# Designing a nanobody against a DUF1878 family protein

The target is a DUF1878 family protein from Bacillaceae.

Target sequence: MDEEWRERIERLEFHQKLLMELIEEKHPFYRLIIKRKITEKEMSKLYSLCAVLERKLAEERKQGMVYHGELLDEFIGELNPKLNPEETIMALKKQGLYIDLVTVLQDRIRERRIGGND

Starting nanobody, numbered sequentially along the chain: QVQLVETGGGSVQAGDSLTLSCAASERPLSKYNIGWYRQVPGKEREPVAALRGIRDTANYADSVEGRFTISRDNAKNTMYLRMSSLKPEDTAVYYCAAVPKDDTSFDMKYWGQGTQVTVSS

Co-folded model of the target and the binder:
């Protein structure tokens, strides 16, 4: 690796930092992806997971289910270990991605937090 | 207040295998989401593998997928990281970590002291 390549990477990283300061609260999911150094392949896997869970949610509703507790467990288990489940759910929701799914998942986390009593 | 102690680190050559162990005490590990992390000096600690959820779903960082396996033996109250096809870039201090499965923050709370893994060319 020569010096010119290293300098290019350092410049790109500096410009990335400046761009992050310019990004207000409008793209919290992309901000999280950059902060956690999620690669394109890893991001694609996350989108695939969310798409699978959205299909499962639709099927569960068709069958009359309202709880959907297994969806949260699957999300927690399959999520890339670089990402925190609740932080990711909140970021997706705030950016308007997979809204129906992430609202259900968020509700399950809140119920787990309240129902931990007793 | 689970307490975690790693063992099994050492020096090996590229292509070798190594298994790390993390013994837990004070609490049953079966009630925890667990994981392995690693850290190279001067860099942030990064996740390597996790075993999470009621079904103990295994998930891996892309850099180790297919080469590393996380597991748990509840009878021995111990978690493991089996590492195969080791590369020099796997050189790091490895930490085991745990958080109760019912914890709603999902952040690892309990950490071992770390064990060094060194992989030579």
């Amino acid at each position: 690796m020569d010096e010119e390549w290293r300098e290019r990477i350092e410049r790109l990283e500096f410009h990335q930092k400046l761009l992050m300061e310019l990004i207000e609260e409008k793209h919290p999911f992309y901000r999280l992806i950059i902060k956690r150094k999620i690669t394109e392949k890893e991001m694609s896997k996350l989108y695939s997971l969310c798409a699978v869970l959205e299909r499962k949610l639709a099927e569960e509703r068709k069958q009359g289910m309202v709880y959907h507790g297994e969806l949260l467990d699957e999300f927690i288990g399959e999520l890339n270990p670089k990402l925190n489940p609740e932080e990711t759910i909140m970021a997706l929701k705030k950016q308007g991605l997979y809204i129906d799914l992430v609202t259900v998942l968020q509700d399950r986390i809140r119920e787990r937090r309240i129902g931990g009593n007793d | 207040q689970v307490q975690l102690v790693e063992t099994g680190g050492g020096s090996v050559q590229a292509g070798d295998s190594l298994t790390l162990s993390c013994a837990a005490s004070e609490r049953p590990l079966s009630k925890y989401n667990i994981g392995w992390y690693r850290q190279v000096p001067g860099k942030e600690r990064e996740p390597v593998a996790a075993l999470r959820g009621i079904r103990d779903t295994a998930n891996y960082a892309d850099s180790v997928e297919g080469r590393f396996t996380i597991s748990r033996d509840n009878a021995k109250n111990t978690m493991y990281l089996r590492m195969s096809s080791l590369k020099p870039e796997d050189t790091a201090v490895y930490y085991c970590a745990a958080v109760p499965k019912d914890d709603t923050s999902f952040d690892m709370k309990y950490w071992g002291q770390g064990t060094q893994v060194t992989v030579s060319s």

All structures and binding outcomes here are computed predictions, and none was measured in an experiment.

## The CDR2 loop

The first mutant carried Arg52Asn, and predicted affinity fell sharply. The binder's Arg52 had hydrogen-bonded to the backbone of target Ile76 and Leu79 while packing against Ile76. With asparagine, no reliable bound structure emerged, probably because the shorter side chain could not span those backbone groups. The starting sequence remained the working design.

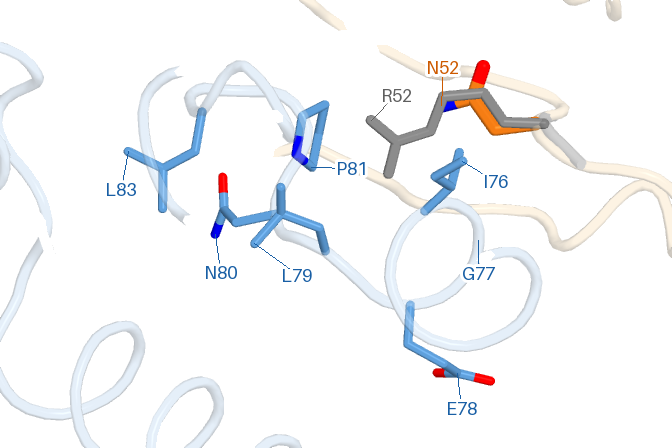
Arg52Asn near target Ile76, Leu79 and Pro81, with the old side chain in gray, the new one in orange and target residues in blue. Dashes in these pictures mark polar contacts in a single prediction; the description keeps to bonds found in a majority of the models.

Gly53Pro + Ser105Ala also brought a steep fall in predicted affinity, with no convincing complex. Binder Gly53 had only grazed target Asp73 and Ile76, and Ser105 had bonded to target Asn84 through its backbone, which alanine could still do. Proline may have distorted CDR2, though the pair leaves the cause open.

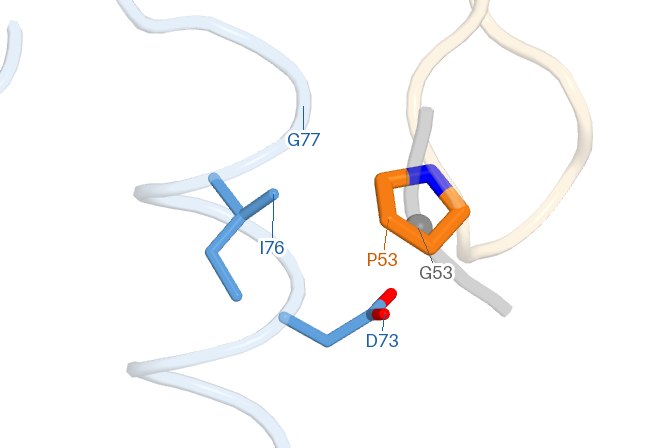
Gly53Pro near target Asp73, Ile76 and Gly77, with the mutant laid onto the earlier design's pose.

## CDR3 and the surface around target Asn84

With Phe106Leu + Asp107Asn, predicted affinity dropped heavily. The binder's Phe106 had nestled against target Ile76, Pro85, Glu86 and Ile109, and Asp107 had hydrogen-bonded to target Asn84. The mutant could not be placed with confidence, and either the lost ring or the lost charge might have mattered.

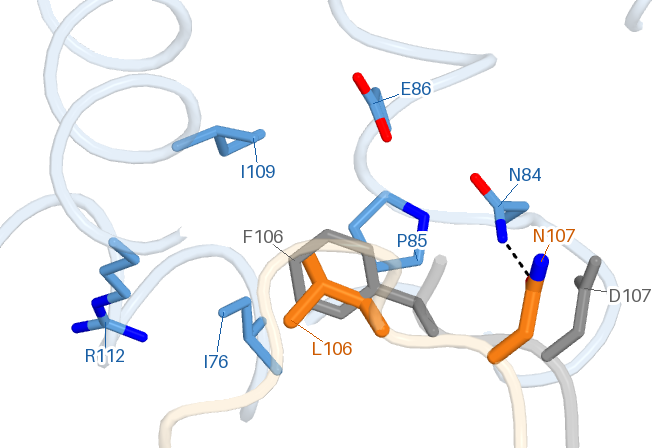
Phe106Leu + Asp107Asn beside target Ile76, Asn84, Pro85, Glu86 and Ile109.

Asp107Thr left predicted affinity essentially unchanged. Threonine kept the hydrogen bond to target Asn84, suggesting that this position did not need a negative charge. The edit was not carried forward.

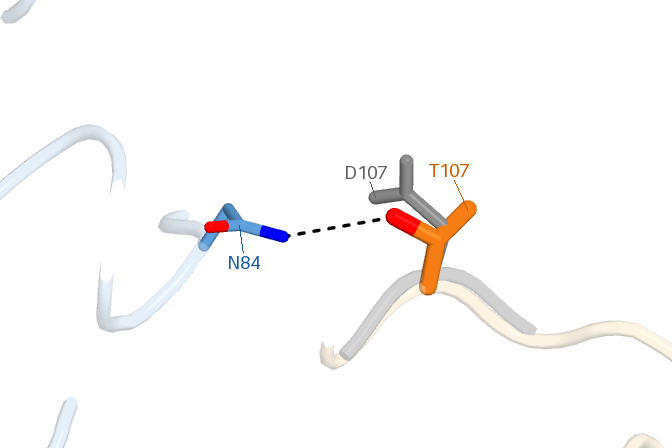
Asp107Thr next to target Asn84.

Predicted affinity fell a long way for Arg52Asn + Phe106Tyr, which gave no dependable binding mode. Removing the binder's Arg52 had already done that alone, so this mutant said little about adding a hydroxyl to the ring at 106.

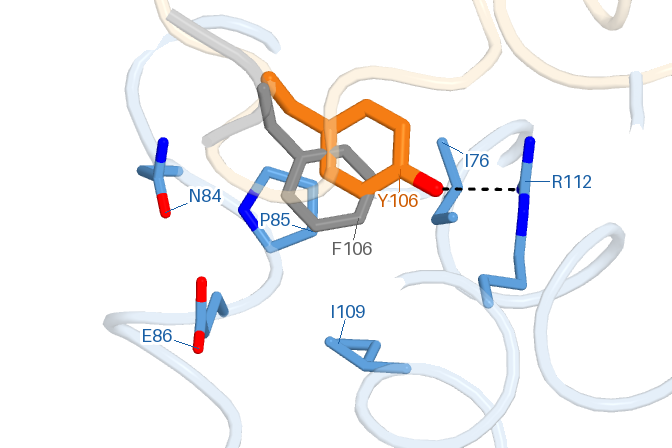
Phe106Tyr among target Ile76, Pro85, Glu86 and Ile109.

Ser105Tyr raised predicted affinity. Tyrosine preserved the backbone hydrogen bond to target Asn84 and added packing against target Arg113. An arginine's long stem and flat tip suit an aromatic neighbor, which plausibly explains the gain. This mutant became the working design.

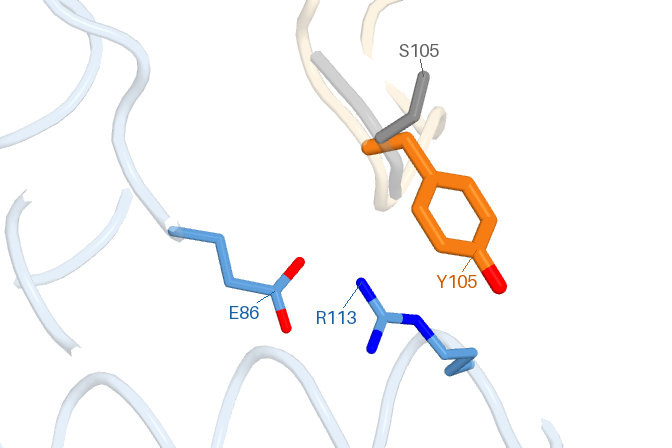
Ser105Tyr with target Glu86 and Arg113.

Next came Phe106Leu alone, and predicted affinity plunged. No trustworthy complex formed, even though leucine is also hydrophobic. The patch made by target Ile76, Pro85, Glu86 and Ile109 apparently needed the broad face of a ring. This edit could also account for the earlier result with Phe106Leu + Asp107Asn.

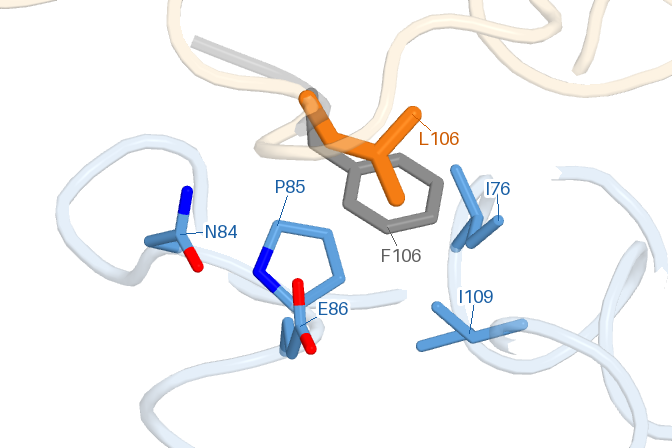
Phe106Leu facing target Ile76, Pro85, Glu86 and Ile109.

For Gly53Pro + Tyr105Phe, the fall in predicted affinity was large, and the bound position was unresolved. Phenylalanine should still have been able to pack against target Arg113 and make the backbone bond to Asn84. Suspicion therefore fell on proline, shared with an earlier mutant that fared similarly, although it was never tested alone.

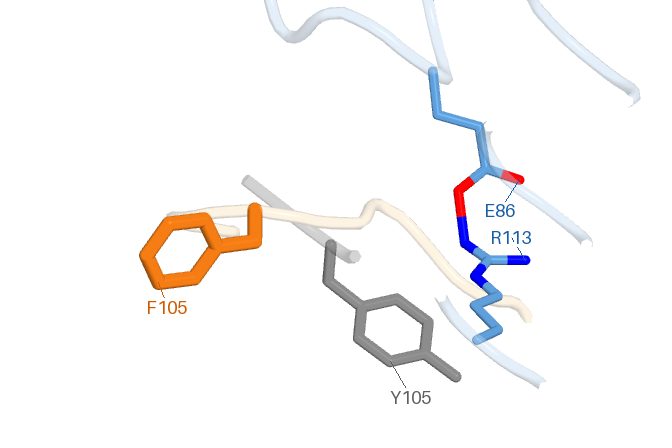
Tyr105Phe with target Glu86 and Arg113.

## Across CDR2 and CDR3

Arg52Tyr + Lys101Gln sent predicted affinity far down, leaving no credible complex. In the working design, Arg52 had bonded to the backbone of target Ile76, Gly77 and Leu79 and packed against Pro81, whereas binder Lys101 had merely brushed target Arg112. The arginine seems the likelier loss, since one tyrosine hydroxyl cannot replace its several hydrogen-bond donors.

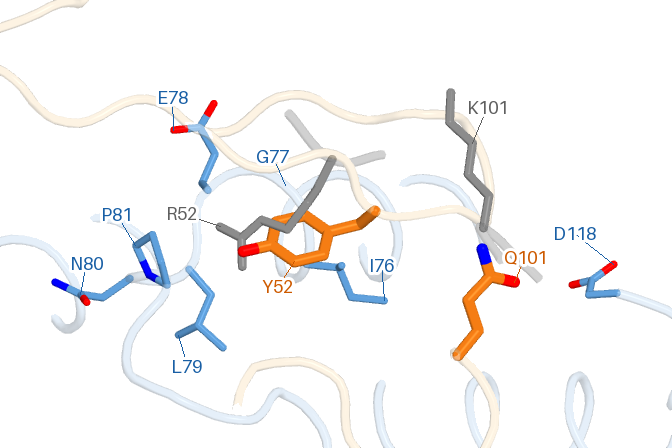
Arg52Tyr + Lys101Gln, shown with target residues Ile76 through Pro81 and Asp118.

Predicted affinity fell steeply with Asn59His + Phe106Val, and again no firm placement was found. Binder Asn59 had hydrogen-bonded to the backbone of target Glu78 and rested against Pro81. Histidine's effect could not be separated out, but valine at 106 is even smaller than leucine and probably left the hydrophobic patch poorly covered.

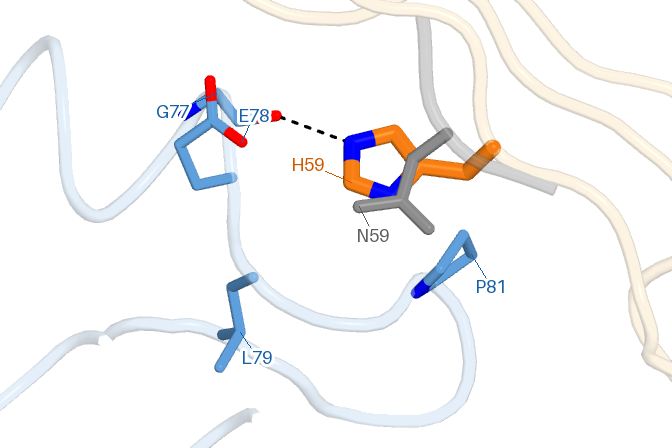
Asn59His near target Gly77, Glu78, Leu79 and Pro81.

The pair Ile54His + Thr104Leu lowered predicted affinity greatly and yielded no confident structure. The binder's Ile54 had packed against target Asp73. Its Thr104 had packed against target Arg112 and Arg113, hydrogen-bonding to Arg113 through both backbone and side chain. Leucine has no hydroxyl for that second bond, which offers one possible explanation.

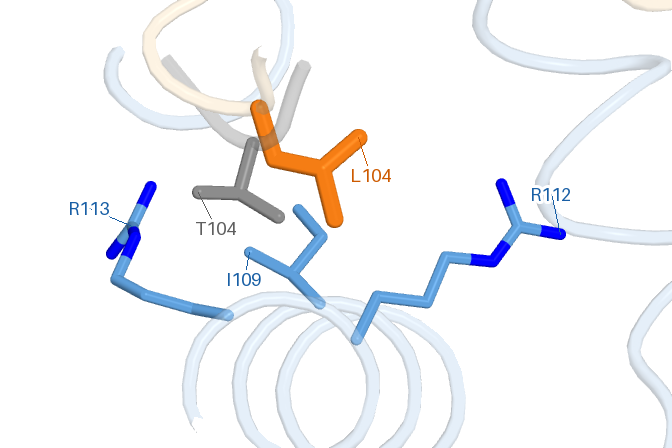
Thr104Leu near target Ile109, Arg112 and Arg113.

## CDR2 along target Asp73 to Pro81

Asn59Gln + Asp107Arg made little difference to predicted affinity. Binder Gln59 packed against target Glu78 and hydrogen-bonded to it, replacing the contacts with its backbone and with Pro81. Arg107 exchanged the bond to target Asn84 for a salt bridge with Glu87. Elsewhere, binder Arg52 lost its bond to the target backbone at Ile76 but gained bonds at Asn80 and Leu83. Binder Asp62 switched its salt bridge from target Lys45 to Lys41, and Thr57 left target Gly77. These trades seem to have canceled out, and neither edit was kept.

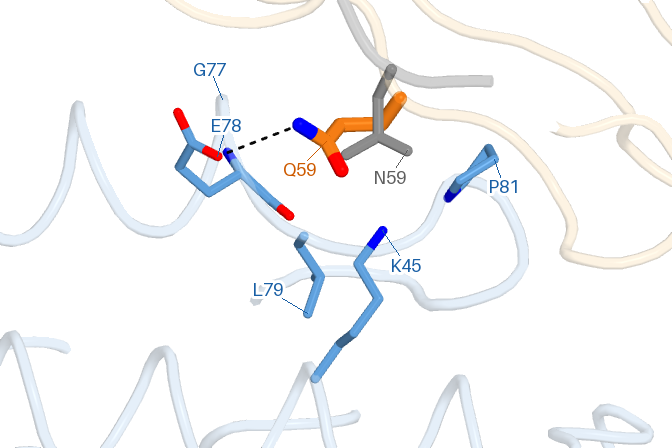
Asn59Gln with target Lys45, Gly77, Glu78, Leu79 and Pro81.

With Ile34Leu + Asn59Val, predicted affinity rose. Valine gave up the hydrogen bond to the backbone of target Glu78 and packed against both Glu78 and Pro81, so a compact nonpolar group may suit this spot. Binder Asp62 also gained a backbone hydrogen bond to target Glu42. Position 34, in CDR1, made no lasting target contact before or after, though an indirect contribution remains possible. Both edits entered the working design.

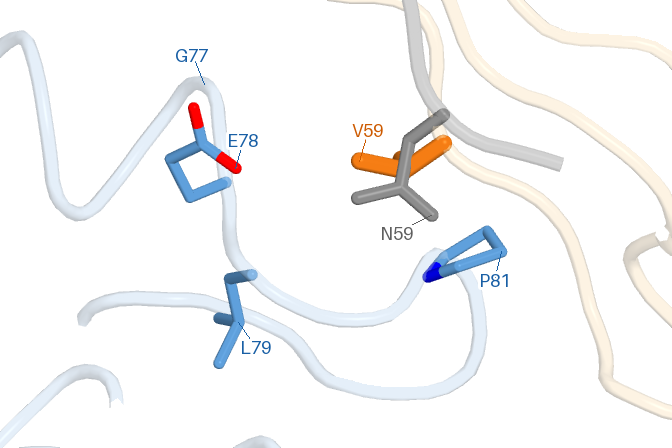
Asn59Val beside target Gly77, Glu78, Leu79 and Pro81.

Ile54His + Asp102Ser produced a rise in predicted affinity. Where isoleucine had only packed against target Asp73, histidine also hydrogen-bonded to it through backbone and side chain, a sensible match for a carboxylate. Binder Arg52 gained packing against target Ile76, and Thr57 against Glu78. Neither residue at 102 touched the target consistently, but the credit cannot be divided between the edits. Histidine's presence here did point toward Thr104Leu as the cause of the earlier fall. The working design took on both changes.

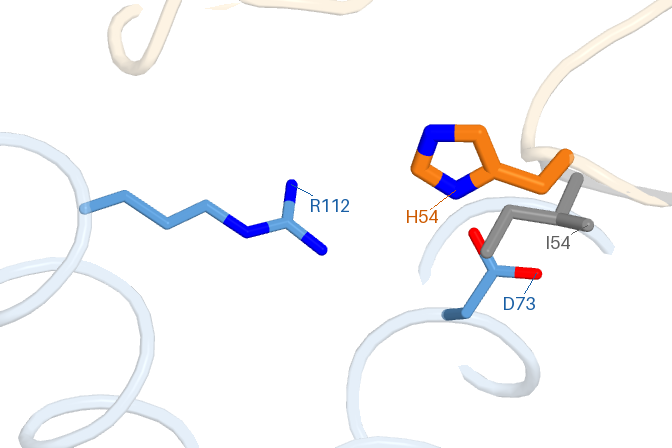
Ile54His with target Asp73 and Arg112.

## The binder loops near target Ile76

Phe106Trp lowered predicted affinity. Tryptophan still packed against target Ile76, Pro85, Glu86 and Ile109, so the contacts alone did not explain the fall. The larger ring may have fitted less comfortably, although it retained a bound structure where leucine had not. Phenylalanine stayed.

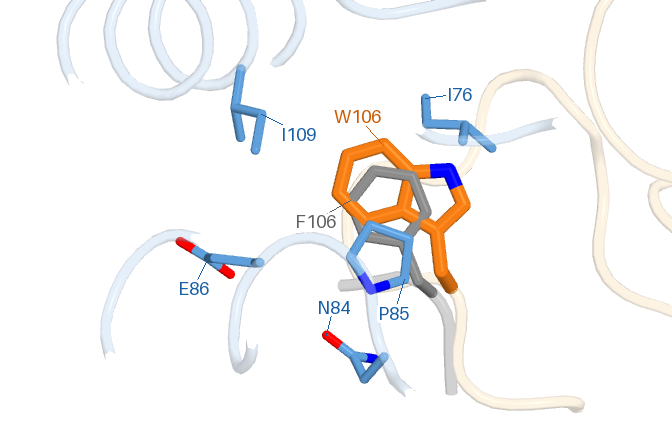
Phe106Trp against target Ile76, Pro85, Glu86 and Ile109.

Under Asn33Asp + Pro100His, predicted affinity fell drastically and no reliable complex remained. Binder Asn33 had only skimmed target Ile76, and Pro100 had no persistent contact, so lost contacts explain little. A new charge beside a hydrophobic residue, or a changed CDR3 shape without proline, could be responsible.

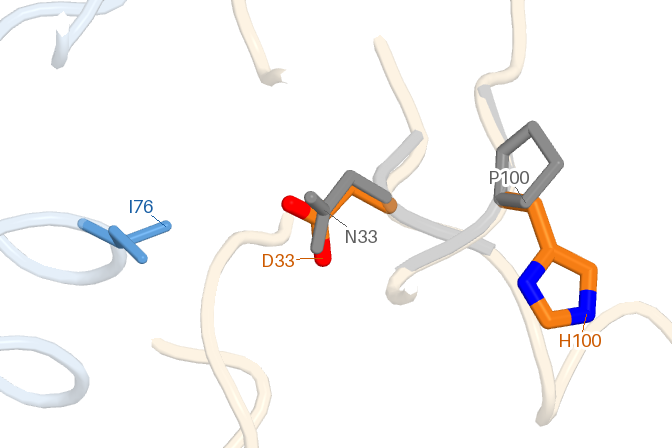
Pro100His + Asn33Asp with target Ile76, the mutant laid onto the earlier design's pose.

## What this target wants from a binder

The best design carried Ile34Leu + Ile54His + Asn59Val + Asp102Ser + Ser105Tyr. Its predicted affinity was far above that of the starting nanobody, though confidence in the modelled interface was only moderate.

Final sequence: QVQLVETGGGSVQAGDSLTLSCAASERPLSKYNLGWYRQVPGKEREPVAALRGHRDTAVYADSVEGRFTISRDNAKNTMYLRMSSLKPEDTAVYYCAAVPKSDTYFDMKYWGQGTQVTVSS

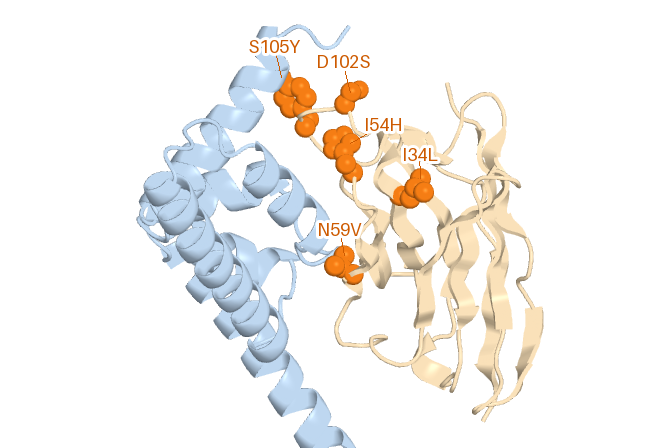
The whole final complex, with the target in pale blue, the binder in pale orange and side chains that differ from the start as orange spheres.

The predictions favor two anchors on the binder. Arg52 supplies long-reaching hydrogen-bond donors to the target backbone at Ile76, Leu79 and Leu83. Phe106 supplies a ring of suitable size for target Ile76, Pro85, Glu86 and Ile109.

Around them, the predictions favor tyrosine at 105 against target Arg113. With less certainty, because they arrived in pairs, they also favor histidine at 54 for target Asp73, valine at 59 for Glu78 and Pro81, and keeping the hydroxyl of Thr104 for Arg113. Position 107 appears tolerant of different polar side chains. The binder's salt bridges from Arg55 to target Glu70, and from Asp62 and Glu65 to target Lys45, feature in the final model but were never probed by edits.

The predictions argue against replacing Arg52 and against making position 106 either aliphatic or bulkier. They also suggest caution with proline at 53 and with Asn33Asp + Pro100His, since residues that hardly meet the target may still shape the loops that do.